# Mutating a minibinder against an Oribacterium HPr domain

The surface this binder covers is formed by two helical stretches of the target and their neighbouring loops, where alanines, leucines, an isoleucine and a valine lie alongside a serine and a few charged side chains. The target is an HPr domain-containing protein from Oribacterium sp. oral taxon 078, and the sequence shown may be one domain of it. The binder is a 77-residue minibinder. Structures and outcomes alike are computed, with each verdict resting on a modelled interface rather than an experiment.

Target sequence: MFSEKASGGTKMSTLNVMIPSAAGADDFVKKASGLPFDINLSAGSRVVDAKSILGILYLGVGKILQLTAASEELPYMKNTFSDYLV

Starting binder: NNWKKLKPKNRKLVLEIAGIIYNFIDKNGGADQVELILKRVRKELKSMGKHTEKELDEIIDVLRELVEDFVAKKAAQ

Structure prediction before any mutation:
């Protein structure tokens, strides 16, 4: 027996990003919200939905954040967030 | 008084959101971006589907008052 959900368990890929300002956060959320897959931002132990302006405001801007999604989405992540990659 | 219009659960929500916004503005600036921030907050709360349009307007009205008061006090310092 193979559990596809368990064996297809999500391999995650992480990119380093930097959002420079509140205007950047607005643009970032707009881009993230257009994606058809789950995507998270983190700073240390704090993890938030990348599609949430409140989440991004909570993490802050002007510092390196980790952008994480399923590994199969990595090309879309790189293309969508190319202006924010570090 | 817009505060009195809010249900207790929405008062707690407003204070939590205001705290996030205060800390963000204090550390990162963006005091000139208050309406942009509030527009996005409203859209996010609306997408959760737990509030009527009237409740959303009330929440945002109180948030605006709190954040603008914070910004004004910060500018006076």
């Amino acid at each position: 027996m193979f559990s596809e959900k368990a064996s297809g368990g999500t391999k995650m890929s992480t990119l380093n990003v930097m959002i420079p300002s509140a205007a950047g956060a607005d643009d970032f959320v707009k881009k993230a919200s257009g994606l058809p897959f789950d995507i998270n931002l983190s700073a240390g132990s704090r993890v938030v939905d990348a599609k949430s302006i409140l989440g991004i405001l909570y993490l802050g801007v002007g510092k390196i954040l980790q952008l994480t999604a399923a590994s199969e989405e990595l090309p879309y992540m790189k293309n969508t967030f190319s202006d924010y990659l570090v | 008084n817009n505060w009195k219009k809010l249900k207790p659960k929405n008062r707690k929500l407003v204070l939590e959101i205001a705290g996030i916004i205060y800390n963000f503005i204090d550390k990162n600036g963006g005091a000139d971006q208050v309406e942009l921030i509030l527009k996005r907050v409203r859209k996010e709360l609306k997408s959760m589907g737990k509030h009527t349009e009237k409740e959303l307007d009330e929440i945002i009205d109180v948030l605006r008052e709190l954040v603008e008061d914070f910004v004004a006090k910060k500018a006076a310092q």

In the starting model, the binder's first helix lays I17 on target L54, I20 on target L57, and F24 and N28 against the patch around target V61. Its second helix brings L36 and R40 to target D26, V41 to target L54, and E44 to target S52. Each design below changes one binder residue in the current lead, the best design so far, and is compared with that lead.

## 1. What does N28S do in the first helix?

Prediction: Computed binding stays about the same, and the starting design remains the lead. Binder N28 rests on target V61 and hydrogen bonds to its backbone, whereas the shorter serine only grazes target G60 and V61. That hydrogen bond therefore seems to contribute little.

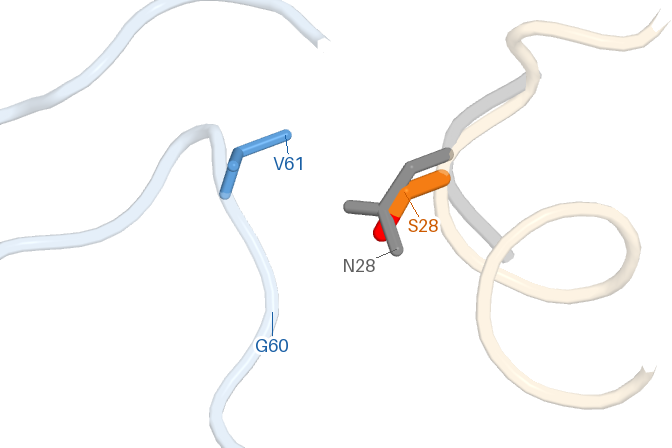
N28S beside target G60 and V61, with the old side chain in gray, the new one in orange and target residues in blue. Here and below, any dashes link polar atoms that lie close in one sampled model; some don't hold up in repeat predictions, and the text doesn't count them.

## 2. How does E44V fare in the second helix?

Prediction: This mutation is predicted to destabilize the complex severely and is dropped. Binder E44 hydrogen bonds to target S52 and to the backbone of I53, while lying against S52 and L54. With valine, the binder cannot be placed with confidence. A short, nonpolar side chain can make neither bond, which probably accounts for the loss.

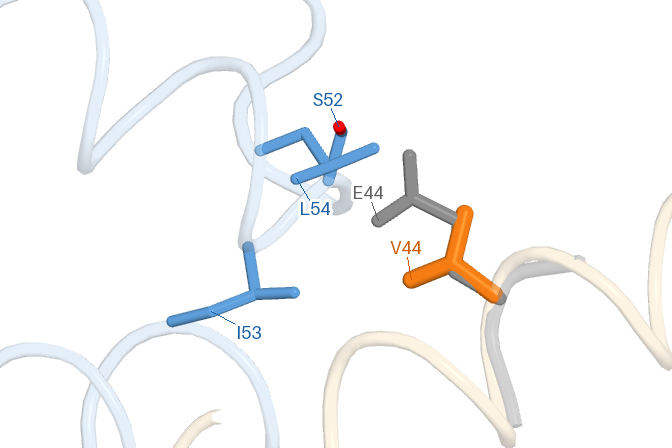
E44V laid onto the earlier design's pose, with target S52, I53 and L54.

## 3. What follows from I17L in the first helix?

Prediction: The design is inferior by the score, so isoleucine stays. Binder I17 sits against target L54, but the leucine version has no reliable modelled position on the target. The two side chains are equally large and similarly hydrophobic, which suggests that the position of the branch matters here.

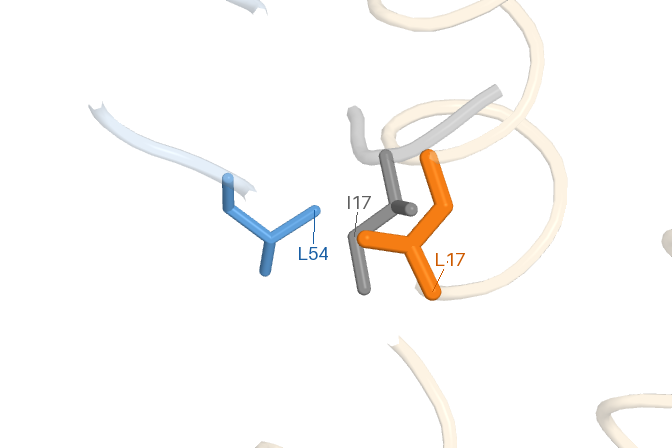
I17L next to target L54.

## 4. What is the effect of R40Y in the second helix?

Prediction: R40Y is predicted to weaken binding and is not kept. Binder R40 forms a salt bridge with target D26 and leans on D26 and I53. Tyrosine still touches both but makes no polar bond to the aspartate, and binder L36 loses contact with target D26. A bulky ring may be a poor neighbour for this charged group.

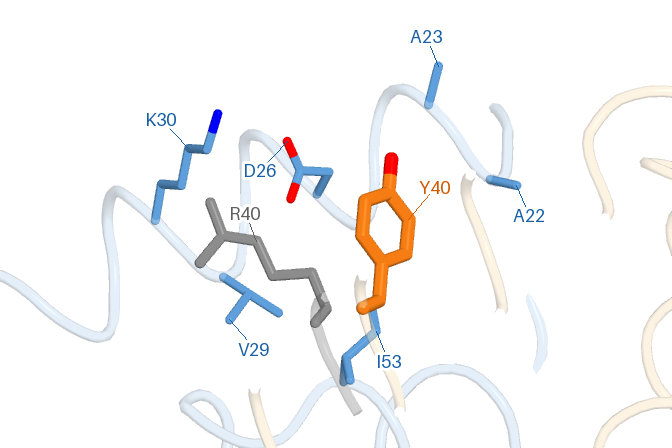
R40Y among target A22, A23, D26, V29, K30 and I53.

## 5. How does the complex respond to I21S in the first helix?

Prediction: Computed binding goes down, leaving the lead unchanged. Binder I21 only brushes target L57, yet with serine the docking becomes uncertain. So faint a contact hardly explains the result. The isoleucine may help hold the binder's own helices together, a job for which a small polar residue is poorly suited.

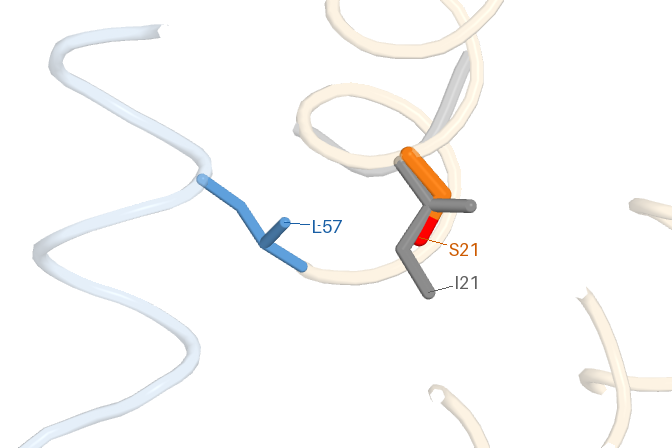
I21S near target L57.

## 6. What does F24M do in the first helix?

Prediction: The mutation is predicted to impair binding, and phenylalanine is retained. The ring of binder F24 spans target A22, L57, G60 and V61. Methionine reaches A22 and L57 but lets go of G60 and V61, so a slender, flexible chain appears to cover this nonpolar patch less well than the flat ring.

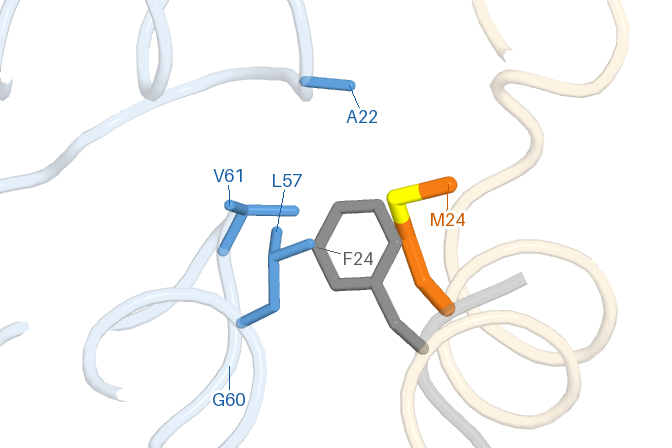
F24M against target A22, L57, G60 and V61.

## 7. How does E44F compare with the current lead?

Prediction: It is far inferior by the score and is discarded. The hydrogen bonds from binder E44 to target S52 and the I53 backbone give way to a model with no dependable binding position. Phenylalanine offers much more nonpolar surface than valine, but evidently that does not replace a hydrogen bond acceptor.

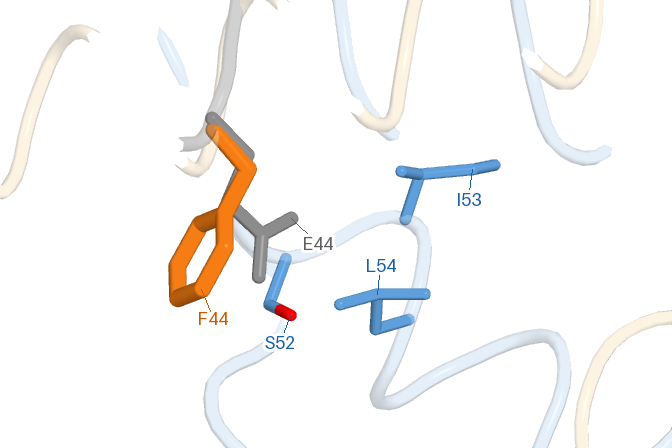
E44F laid onto the earlier design's pose, with target S52, I53 and L54.

## 8. What happens with Y22I in the first helix?

Prediction: Y22I is predicted to stabilize the complex, and this design becomes the current lead. Neither tyrosine nor isoleucine at binder position 22 makes a lasting contact with the target, so the contacts do not explain the gain. An indirect effect on the binder's own packing is possible.

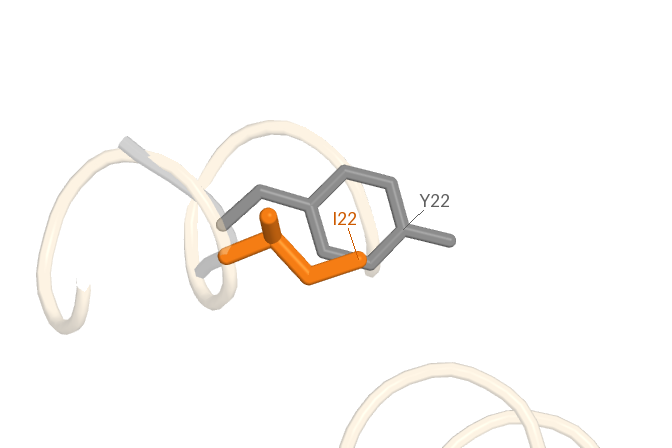
Y22I, with no target residue close enough to be drawn.

## 9. What does R40W bring to the second helix?

Prediction: Computed binding goes down, so the Y22I design stays ahead. In that lead, binder R40 pairs with target D26 and touches I53, though it also lies near the like charge of target K30. Tryptophan gives up the salt bridge and lies against target A22, D26 and I53. Binder E44 gains contact with target I53, but binder Q33 and L36 lose target A22 and D26, respectively. As with tyrosine, the ring may crowd its neighbours while offering the aspartate no bond.

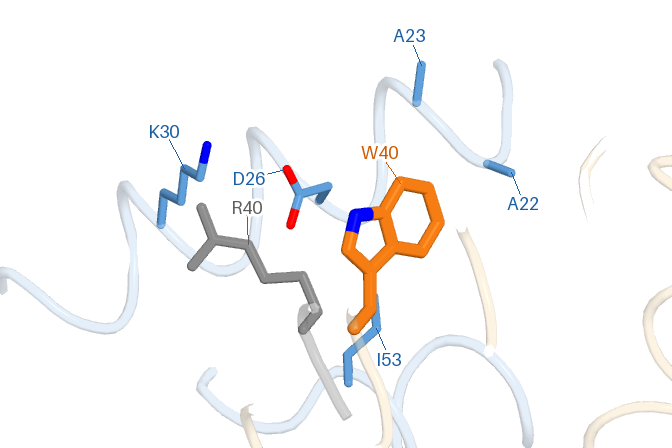
R40W among target A22, A23, D26, K30 and I53.

## 10. How does N28Y fare in the first helix?

Prediction: The mutation is predicted to strengthen binding and joins Y22I in the current lead. Binder position 28 gives up its hydrogen bond to the backbone of target V61, and the tyrosine settles against both G60 and V61. Serine has already suggested that this bond is dispensable, and the gain plausibly comes from a broad ring covering more of the loop.

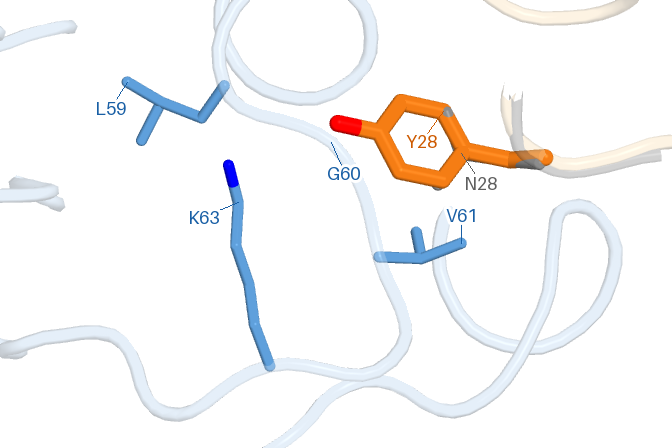
N28Y beside target L59, G60, V61 and K63.

## 11. What is the effect of E44I?

Prediction: Computed binding goes down sharply, and the mutation is rejected. Binder E44 is hydrogen bonded to target S52 and the I53 backbone, whereas the isoleucine design finds no convincing placement. Isoleucine could in principle pack against target L54, but like valine and phenylalanine it has nothing to offer the polar groups.

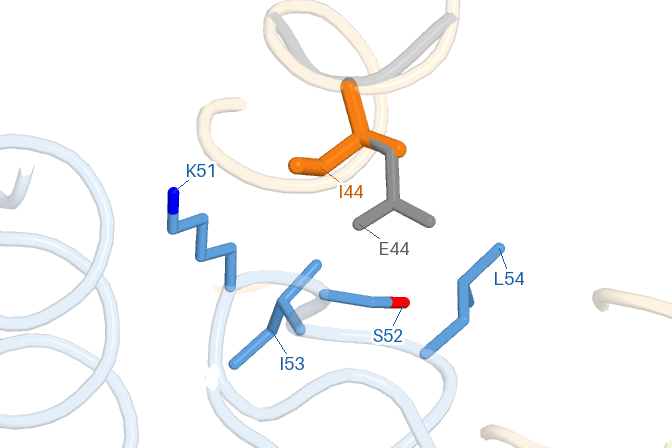
E44I laid onto the earlier design's pose, with target K51, S52, I53 and L54.

## 12. What follows from E44K?

Prediction: E44K is predicted to impair binding greatly, so glutamate stays. Again, the bonds to target S52 and the I53 backbone are replaced by an uncertain docking. Lysine is long and polar, but its positive tip donates hydrogen bonds and cannot accept them. The backbone NH groups at the start of this target helix probably need an acceptor.

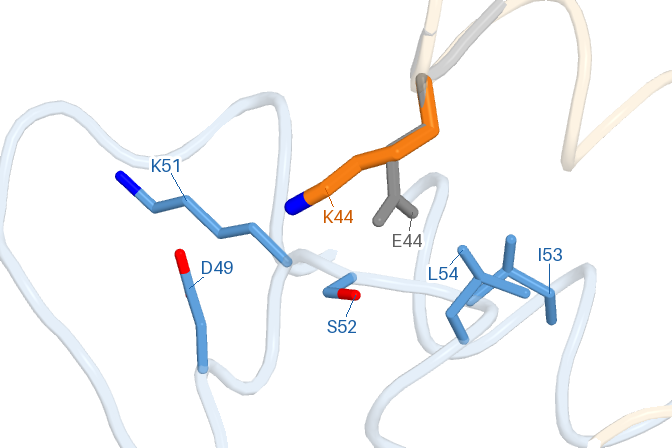
E44K laid onto the earlier design's pose, with target D49, K51, S52, I53 and L54.

## 13. How does the complex respond to F24Y?

Prediction: The design is far inferior by the score, and the lead is unchanged. Tyrosine keeps the contacts that binder F24 makes with target A22, L57 and V61 and adds a hydrogen bond to the A22 backbone, but it loses G60. These changes alone hardly explain so large a drop. The hydroxyl may shift the ring in a snug site, or cost more to bury than its bond repays.

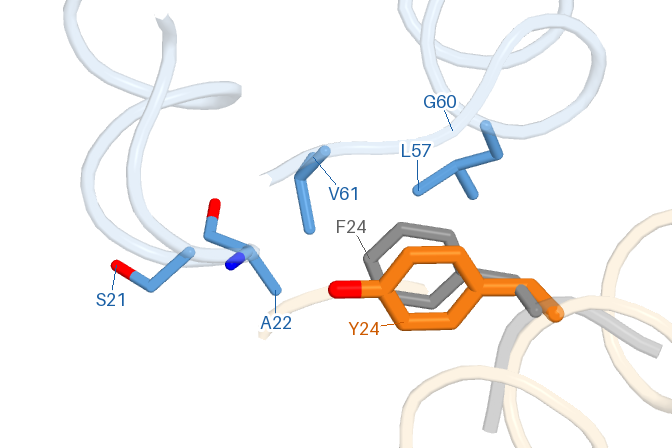
F24Y against target S21, A22, L57, G60 and V61.

## 14. What does R40S do?

Prediction: R40S is predicted to improve binding, making Y22I/N28Y/R40S the current lead. Binder R40 lies against target D26, K30 and I53 and forms its salt bridge with D26. Serine hydrogen bonds to D26 instead, keeps I53 and leaves K30, while binder E44 gains contact with target I53. Unlike the two rings tried here, serine retains a polar bond to the aspartate with little bulk. Removing a positive charge near target K30 may also help.

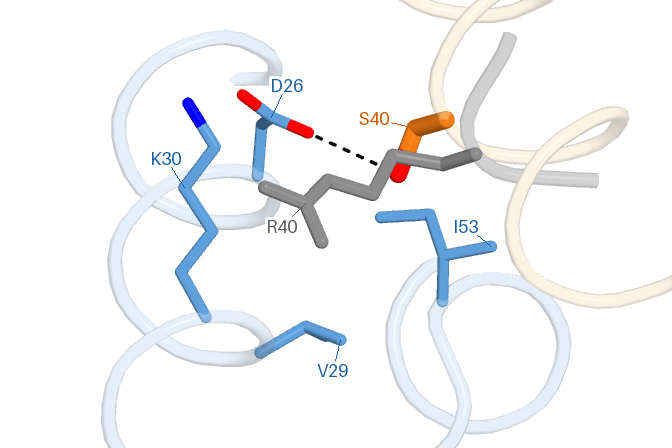
R40S among target D26, V29, K30 and I53.

## 15. How does F24W compare with the current lead?

Prediction: This mutation is predicted to weaken binding markedly and is set aside. Binder F24 now nestles against target A22, L57 and V61, while the tryptophan version cannot be docked with any certainty. Taken with methionine and tyrosine, this suggests a site closely matched to phenylalanine, with little room for a larger ring.

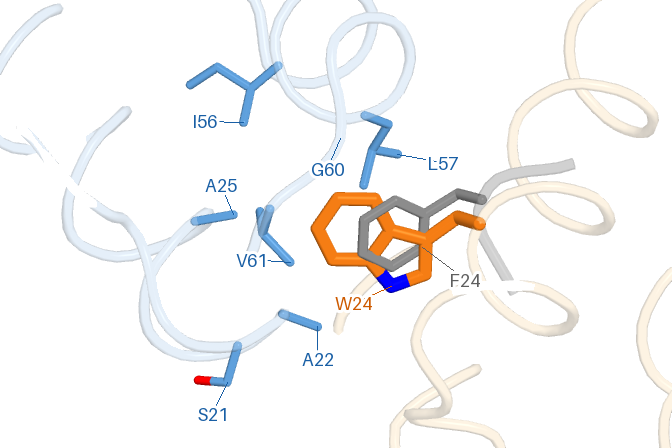
F24W with target S21, A22, A25, I56, L57, G60 and V61.

## 16. What happens with E44V on the Y22I/N28Y/R40S background?

Prediction: Once more, valine is predicted to destabilize the complex severely, and it is not adopted. Binder E44 now touches target S52, I53 and L54 as well as making its hydrogen bonds, and the valine design again lacks a trustworthy placement. The gains made elsewhere apparently cannot substitute for this polar anchor.

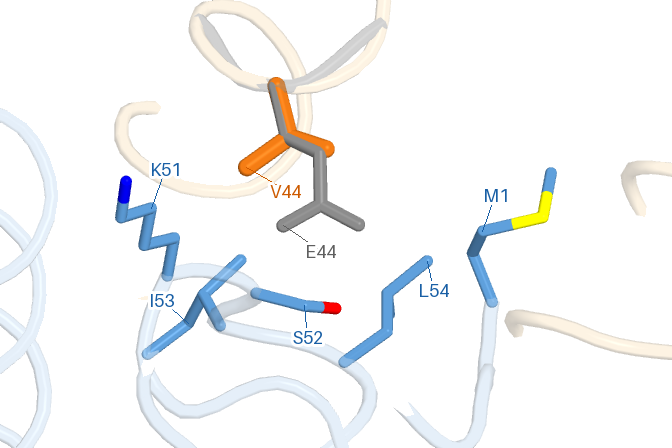
E44V laid onto the earlier design's pose, with target M1, K51, S52, I53 and L54.

## 17. What does K43D bring to the second helix?

Prediction: The design is about level by the score, so the lead keeps its lysine. Binder K43 sits near the like charge of target K30. Aspartate removes that pairing but forms no persistent contact of its own. Any repulsion is probably mild, perhaps because water screens the flexible lysines.

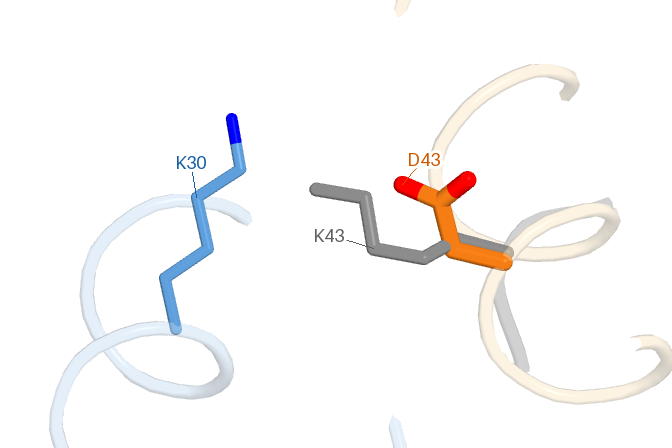
K43D near target K30.

## 18. What is the effect of E44Q?

Prediction: Computed binding is essentially unchanged, and the lead keeps glutamate. Glutamine preserves the packing on target S52, I53 and L54 and the hydrogen bonds to S52 and the I53 backbone, adding one to the L54 backbone. Elsewhere, binder Y28 loses a hydrogen bond to target K63 that is present in the lead. Position 44 thus seems to need an accepting oxygen at the right reach more than a negative charge.

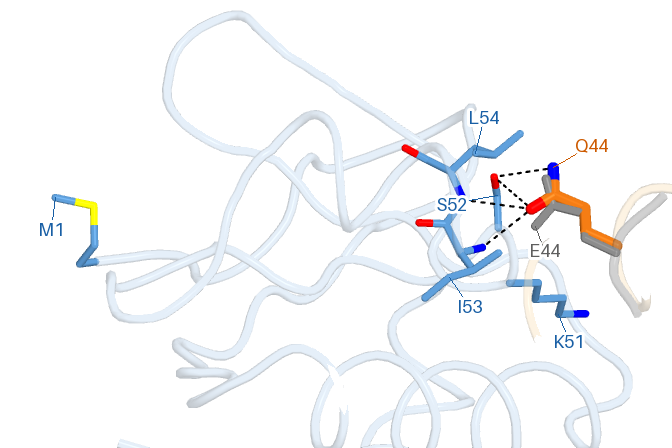
E44Q with target M1, K51, S52, I53 and L54.

## 19. How does Q33E fare in the loop between the helices?

Prediction: Binding is predicted to stay much the same, and the mutation is not carried forward. Like binder Q33, glutamate rests on target A22, and it adds a hydrogen bond to the backbone of target A23. Binder Y28 again loses its bond to target K63, so the gain and loss may cancel, or both may be minor.

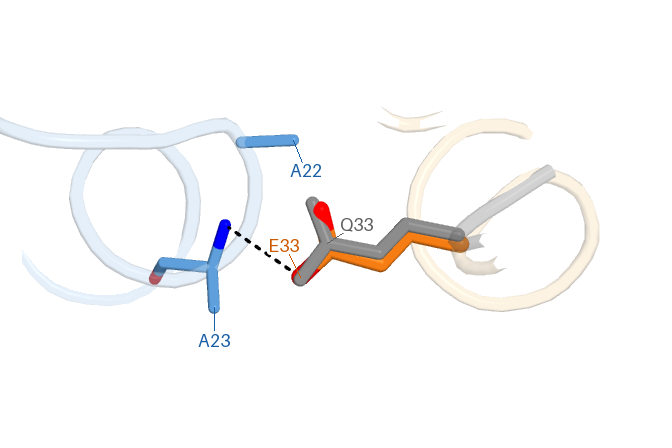
Q33E beside target A22 and A23.

## What does this target want from a binder?

The best design overall is Y22I/N28Y/R40S. It is far superior to the starting design by the score, and its interface is modelled with confidence.

Final binder: NNWKKLKPKNRKLVLEIAGIIINFIDKYGGADQVELILKSVRKELKSMGKHTEKELDEIIDVLRELVEDFVAKKAAQ

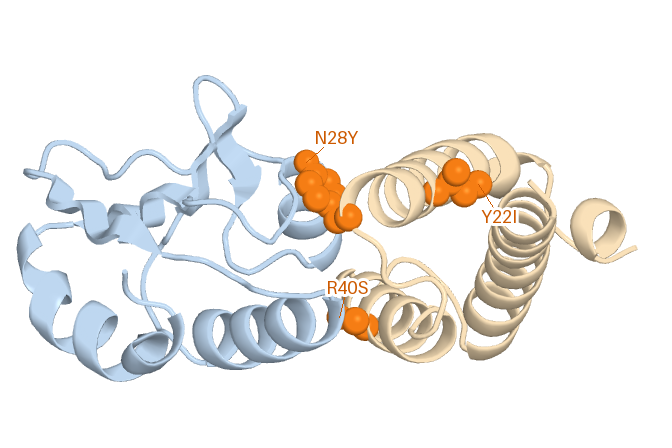
The whole final complex, with the target in pale blue, the binder in pale orange and the side chains that differ from the start as orange spheres.

The predictions favor a polar anchor next to a closely fitted nonpolar patch. Binder position 44 wants glutamate or glutamine, able to hydrogen bond with target S52 and the backbone just beyond it. Position 24 wants phenylalanine against target A22, L57 and V61, and position 17 prefers isoleucine to leucine on target L54. Binder I20, L36, I37 and V41 supply further packing, though their alternatives are untested.

Around this core, the models favor tyrosine at binder position 28, covering target G60 and V61 and reaching K63, and a small polar serine at position 40, bonded to target D26. Isoleucine is preferred at positions 21 and 22, for reasons the target contacts do not reveal. Positions 33 and 43 tolerate the acidic residues tried, without computed benefit.

The changes to avoid, according to the predictions, are nonpolar or positive side chains at binder position 44, methionine or larger rings at 24, aromatic bulk at 40 and serine at 21. An added hydrogen bond does not by itself improve predicted binding, so each side chain should be judged by how its shape and polarity fit the site.